# Substitutions in a nanobody directed at thioredoxin

W40 is a tryptophan in a surface loop of the target, a eukaryotic thioredoxin, just ahead of the cysteine pair with which thioredoxins reduce disulfides. The site addressed here combined this large aromatic side chain with nonpolar neighbors, two aspartates and an arginine. The binder was a nanobody, and each mutant was made from, and compared with, the best design up to that point, called the current lead. All structures and outcomes were computed rather than measured.

Target sequence: MWQRITITMGGSVVYIKSEEQFNEIIGAGKPVVIDFTATWCGPCQRIAPFFEELSTKYPSVTFVKVDVDEMDTISGNCGVRCMPTFLVYKDGKAQADGRLEGASPDALEELVKKFA

Starting nanobody: EVQLVESGGGLVQPGGSLRLSCAASGRTSSLNSMAWFRQAPGQEREFVAGIIFIGDLTLYADSVRGRFTNSRDNSKNTLYLQMNSLRAEDTAVYYCAAGEPISRKRVRNPNLYDYWGQGTLVTVSS

Predicted structure:
Amino acid sequence: MWQRITITMGGSVVYIKSEEQFNEIIGAGKPVVIDFTATWCGPCQRIAPFFEELSTKYPSVTFVKVDVDEMDTISGNCGVRCMPTFLVYKDGKAQADGRLEGASPDALEELVKKFA
Amino acid sequence: EVQLVESGGGLVQPGGSLRLSCAASGRTSSLNSMAWFRQAPGQEREFVAGIIFIGDLTLYADSVRGRFTNSRDNSKNTLYLQMNSLRAEDTAVYYCAAGEPISRKRVRNPNLYDYWGQGTLVTVSS
Repeated sequence: MWQRITITMGGSVVYIKSEEQFNEIIGAGKPVVIDFTATWCGPCQRIAPFFEELSTKYPSVTFVKVDVDEMDTISGNCGVRCMPTFLVYKDGKAQADGRLEGASPDALEELVKKFA
Repeated sequence: EVQLVESGGGLVQPGGSLRLSCAASGRTSSLNSMAWFRQAPGQEREFVAGIIFIGDLTLYADSVRGRFTNSRDNSKNTLYLQMNSLRAEDTAVYYCAAGEPISRKRVRNPNLYDYWGQGTLVTVSS
């Protein structure tokens, strides 16, 4: 499946597979932008390529995806109530002005710039 | 505030069909999902079917898969449950719920819904 390799070469987005991994990443010192998503969420899938693009453009920020079906506890603890939801963490702390709800590319880039 | 009004319950013979409706009104813009639960006498409330709005994702309990169809009229905030091939064990009060659940696991959990209808009785008896 050559196409799958091409999809992943342009970005550095980390897909969360465990709570331990998540906690390590949010505590690692760089700002973290989290994309709460699901495979069946149309708007989530439509903005996903742009989220990948931003991960290349802003290397000072760690870009993370959390699937709400796979990581129910993480999404619940973060208060995720709609999708997509984007949250910013730094030094293990959610940033008070670091939440964006909805699939707006312009709003997402502005959010990333604020913490980059 | 959201108000949910169920209708469509009744008495039906085994093998018959019923269609339940749940109309949502009020401040519905914050709702992410709606679901049907049912409760038979002496039993706990159990998940029957649900829908997550953002993806039109429909979900079913294994016991009703293939017999029940959950659907939503997006323009009316109305949830429908088409129940076919009804069996005696489907006899229960059917409740409509609405709220914030946004994952497959959470949609099935009755404790996570903020709004509930009064219920509509479905009796399957010969």

Residues are numbered sequentially along each chain, not by an antibody scheme. In the starting model, I52, I54 and L57 of the nanobody's CDR2 loop gathered around target W40. N32 of CDR1 reached the backbone of target R81, while CDR3 ran from R81 across a largely nonpolar patch to the target's D69 and D72.

## S103H

Binder S103, in CDR3, rested against target V68 and D69 and formed a hydrogen bond with D72. With histidine in its place, the nanobody was predicted to bind far more weakly. No reliable pose emerged, so the new contacts could not be read. An imidazole ring may simply have needed more room than this spot offered, and the starting design remained the current lead.

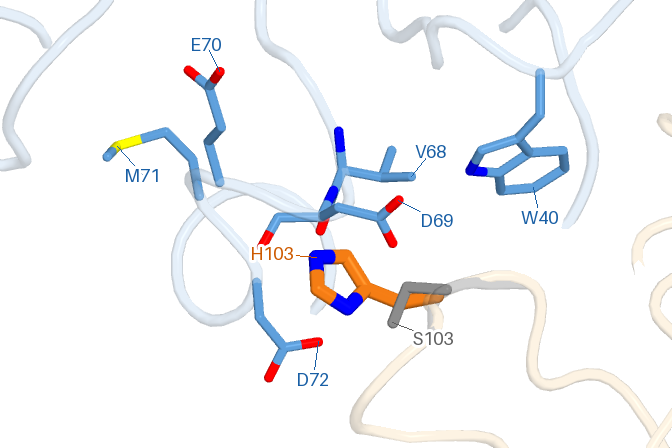
S103H is laid onto the earlier design's pose near target V68, D69 and D72, with the old side chain gray, the new one orange and target residues blue. In every panel, a dashed line is a polar contact in that particular model; the discussion ignores those that don't recur across predictions.

## E100F

E100, also in the binder's CDR3, lay against target R81 and formed a salt bridge with it. The phenylalanine mutant was predicted to bind far more tightly and became the current lead.

F100 kept contact with R81 despite giving up the salt bridge, and binder I102 now reached target V68. An aromatic face can lie against arginine's flat, positively charged guanidinium group in a cation–π interaction. This may have been worth more than an exposed ion pair, for which water competes.

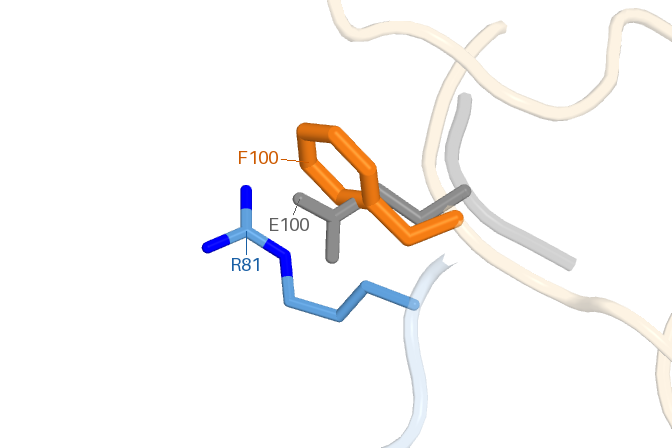
E100F is shown beside target R81.

## S103T

In the current lead, binder S103 touched target V68 and D69. Threonine, which keeps the hydroxyl and adds a methyl group, was predicted to bind more weakly, and serine stayed.

T103 made a hydrogen bond to D72 and still touched V68, but it left D69, and binder I102 lost its contact with V68. Together with the histidine result, this suggested a position with little tolerance for added bulk.

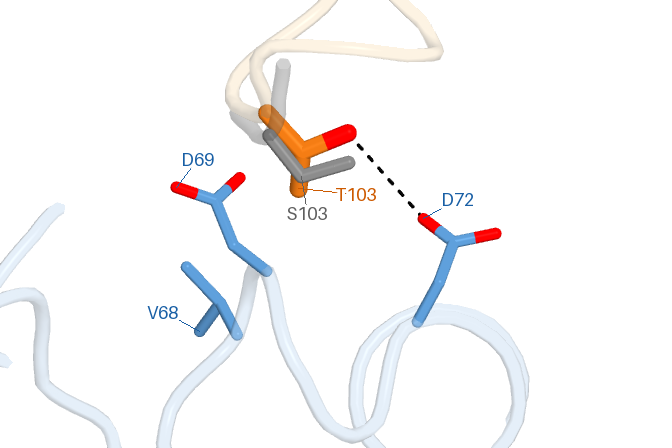
S103T is shown with target V68, D69 and D72.

## F100R

Binder F100, whose ring lay against target R81, was changed to arginine. Predicted binding was far weaker, so the substitution was dropped. R100 scarcely reached R81, and binder I102 again lost V68. Removing the ring while setting one positive charge near another probably accounted for the loss.

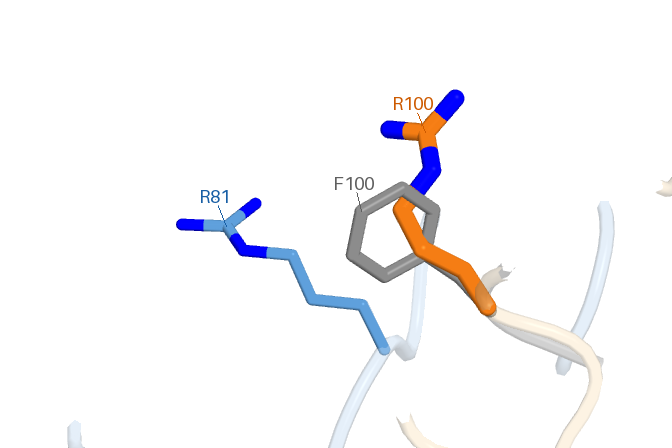
F100R is shown beside target R81.

## L57Y

L57, in the binder's CDR2, was one of the aliphatic side chains against target W40. The tyrosine mutant was predicted to bind far more weakly, and leucine was retained.

Y57 still touched W40, so the contacts did not explain the result. A rigid phenol ring may have fitted the tryptophan less well than leucine did.

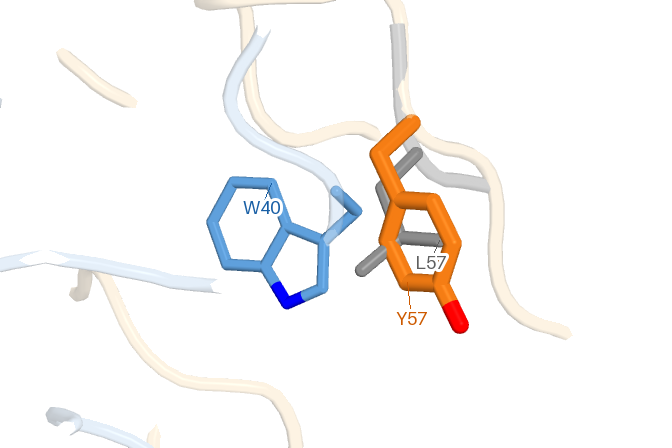
L57Y is shown against target W40.

## R104Y

Binder R104, in CDR3, lay against target D69, forming a salt bridge through its side chain and a hydrogen bond through its backbone. Substituting tyrosine gave a nanobody predicted to bind far more weakly, and the current lead stood.

The mutant could not be placed on the target with confidence. Tyrosine has no positive charge to offer an aspartate, so loss of the ion pair was a plausible cause.

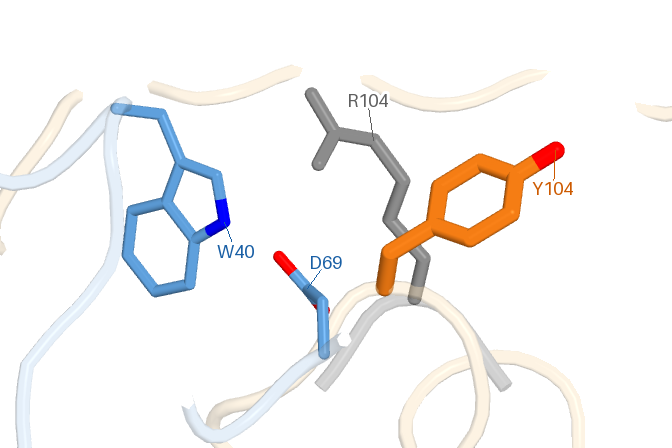
R104Y is shown with target W40 and D69.

## I102V

Binder I102 sat in CDR3 among target V68, V80, R81 and M83. Valine, shorter by one carbon, was predicted to bind more tightly. This mutant, which also carried F100, became the current lead.

V102 kept those neighbors and added C82, although binder R106 lost a salt bridge with target D72. The smaller branched side chain may have let the loop settle more closely onto the target's V80–M83 stretch.

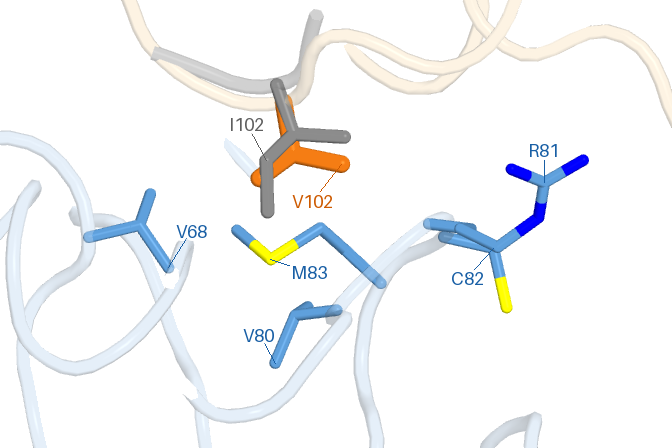
I102V is shown among target V68, V80, R81, C82 and M83.

## I54L

I54, in the binder's CDR2, touched target W40, C41 and P43. Its isomer leucine was predicted to bind more weakly and was not kept.

L54 held on to C41 and P43 and reached M83, but no longer touched W40. Elsewhere, binder K105 gained contact with target D72. Because the two side chains are equal in size, the position of the branch probably mattered, with isoleucine better shaped to meet the tryptophan.

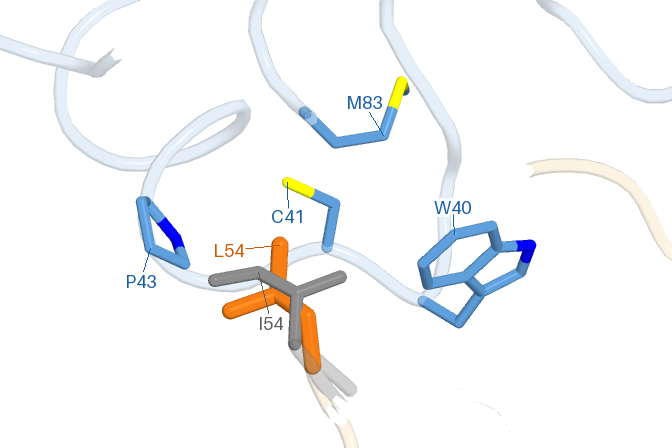
I54L is shown with target W40, C41, P43 and M83.

## F100Q

Glutamine, polar but uncharged, replaced the ring of binder F100 next to target R81. The mutant was predicted to bind far more weakly, leaving the current lead unchanged.

Q100 only grazed R81. Binder N32 gained a hydrogen bond to the R81 backbone, while V102 lost target V68. Since glutamine brings no charge repulsion, the missing ring seemed the likelier explanation.

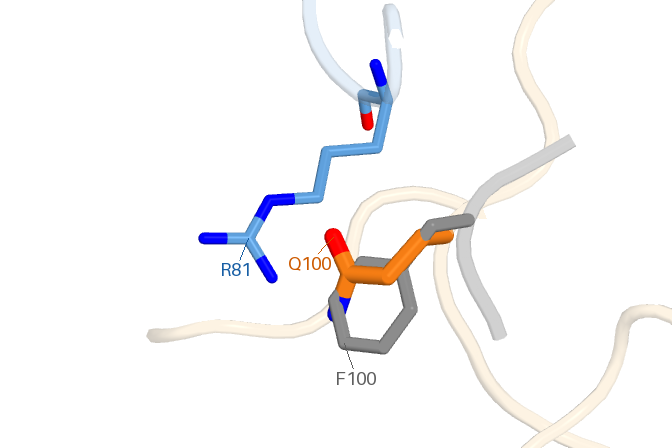
F100Q is shown beside target R81.

## F100M

The same contact between binder F100 and target R81 was altered with methionine, a flexible nonpolar residue. Here the nanobody was predicted to bind far more weakly, and phenylalanine stayed.

M100 did touch R81, binder N32 bonded to the R81 backbone, and R106 regained its salt bridge with target D72. However, binder V102 lost V68 and C82, and S103 lost D69. A nonpolar contact alone apparently could not stand in for a flat, rigid ring.

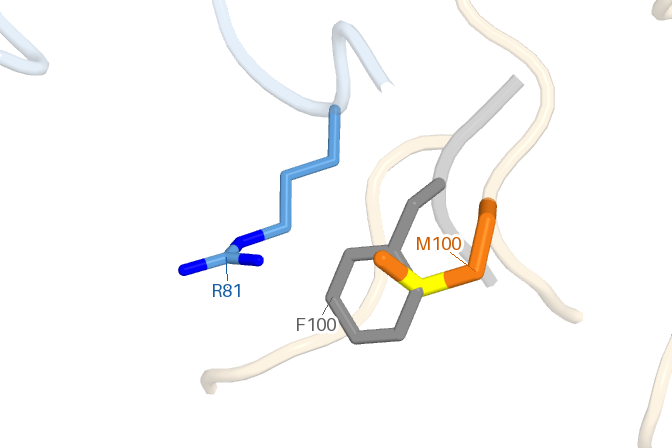
F100M is shown beside target R81.

## V102W

Binder V102, nestled against target V68 and the V80–M83 stretch, was replaced by tryptophan. The result was far weaker predicted binding, so valine was kept.

W102 left C82 and M83, spread toward S75 and G76, and formed a hydrogen bond with the V80 backbone. Binder N32, K105 and R106 gained contacts, but F100 lost target R81, I54 lost C41 and S103 lost D69. The indole was probably too large for its place and displaced the surrounding loops, at a cost the new contacts did not repay.

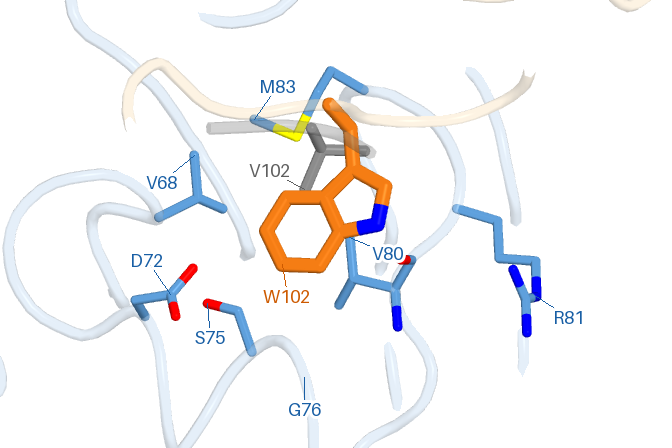
V102W is shown with target V68, D72, S75, G76, V80, R81 and M83.

## F100D

Aspartate put a negative charge where binder F100 had met target R81. This mutant was predicted to bind far more weakly and was set aside.

D100 touched R81 and formed a salt bridge with it, and binder N32 and K105 gained contacts, while V102 lost target V68 and S103 lost D69. As with the original glutamate, pairing opposite charges appeared to be a poorer way of engaging this arginine than offering it a ring.

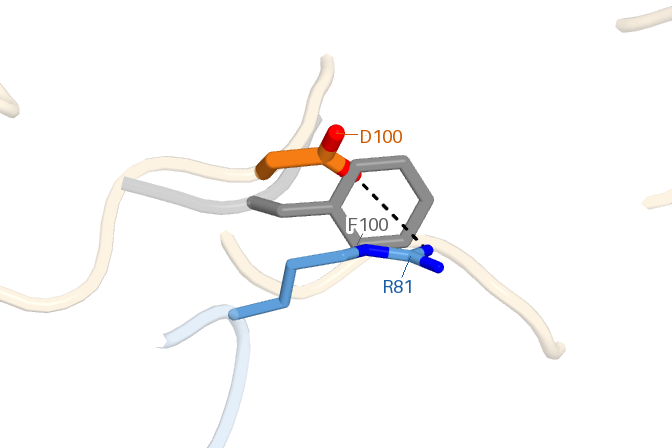
F100D is shown beside target R81.

## N32S

In the current lead, N32 of the binder's CDR1 only brushed target R81, C82 and M83. The serine mutant was predicted to bind more tightly and took over as the current lead, with F100 and V102 carried along.

S32 formed a hydrogen bond with the R81 backbone. Binder K105 gained contact with target D72, whereas V102 lost V68 and S103 lost D69. Asparagine had made a similar bond in several designs predicted to be weaker, so the bond alone was not the explanation. The shorter serine may have made it more easily alongside F100 and V102.

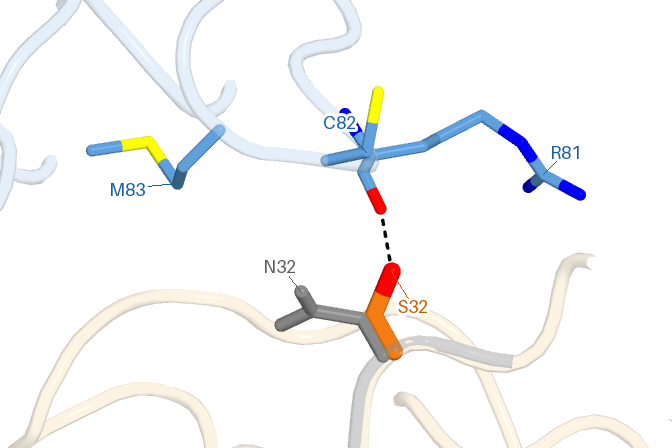
N32S is shown with target R81, C82 and M83.

## F100L

Binder F100, still lying against target R81, was changed to leucine. The mutant was predicted to bind more weakly, and the current lead was unchanged.

L100 touched R81, but binder V102 lost target C82 and M83, and binder D114 lost a salt bridge with R81. Leucine's compact nonpolar bulk may have replaced part of what the ring provided, but it had no aromatic face for the guanidinium group.

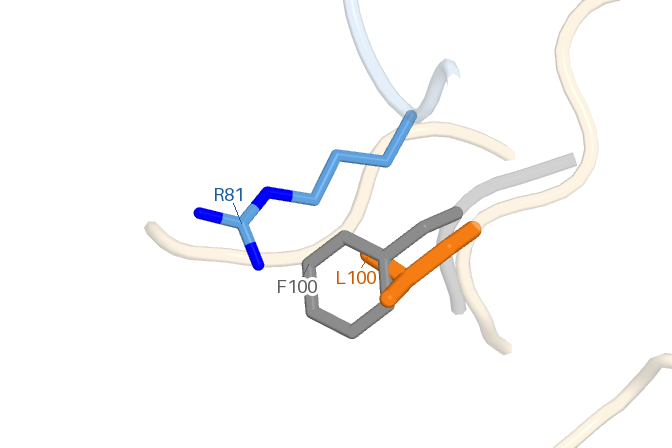
F100L is shown beside target R81.

## R104E

Glutamate reversed the charge of binder R104, the salt-bridge partner of target D69. The nanobody was then predicted to bind far more weakly, and arginine was retained.

E104 preserved the backbone hydrogen bond and still touched D69, but it placed one carboxylate close to another. Binder V102 also lost target C82. This and the tyrosine result both pointed to a need for positive charge opposite D69.

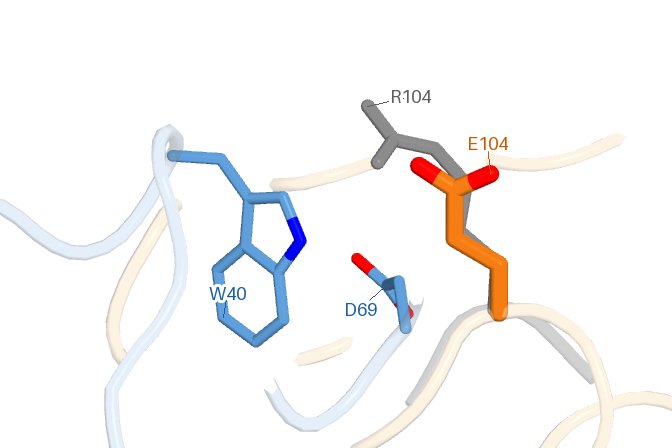
R104E is shown with target W40 and D69.

## The resulting design and what the target favors

The best design overall carried N32S, E100F and I102V. It had a confidently modelled interface and was predicted to bind far more tightly than the starting nanobody.

Final nanobody: EVQLVESGGGLVQPGGSLRLSCAASGRTSSLSSMAWFRQAPGQEREFVAGIIFIGDLTLYADSVRGRFTNSRDNSKNTLYLQMNSLRAEDTAVYYCAAGFPVSRKRVRNPNLYDYWGQGTLVTVSS

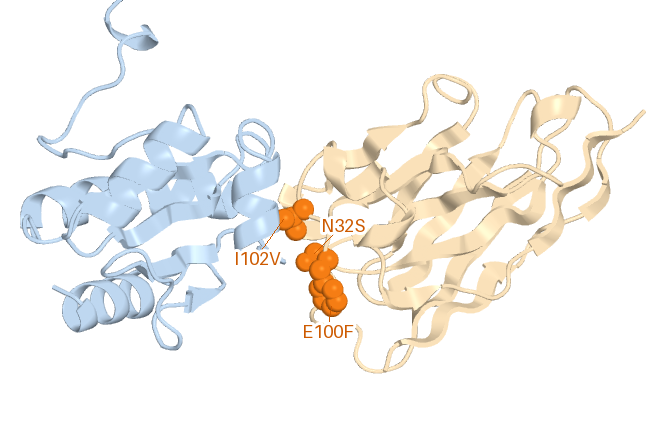
The whole final complex is shown with the target pale blue, the binder pale orange and the side chains that differ from the start as orange spheres.

At target R81, the predictions favored an aromatic ring at binder position 100 over every charged, polar or aliphatic alternative tried. They also favored a small serine at position 32, bonded to the R81 backbone. Binder D114 supplied a salt bridge to the same arginine, although it was never varied.

Around target W40, the predictions favored keeping the branched aliphatic I54 and L57, alongside the untested I52. The V80–M83 stretch was best met by a small nonpolar valine at binder position 102. On the acidic side, the preferred arrangement was a small serine at 103, near target V68 and D72, and a positive arginine at 104 opposite D69, with the untested K105 and R106 lying against D72.

The changes to avoid, on these predictions, were bulky rings at binder positions 57, 102 and 103, even modest enlargement at 103, leucine at 54, and loss or reversal of the charge at 104. A new hydrogen bond or salt bridge did not by itself signal tighter predicted binding, particularly when neighboring packing was lost.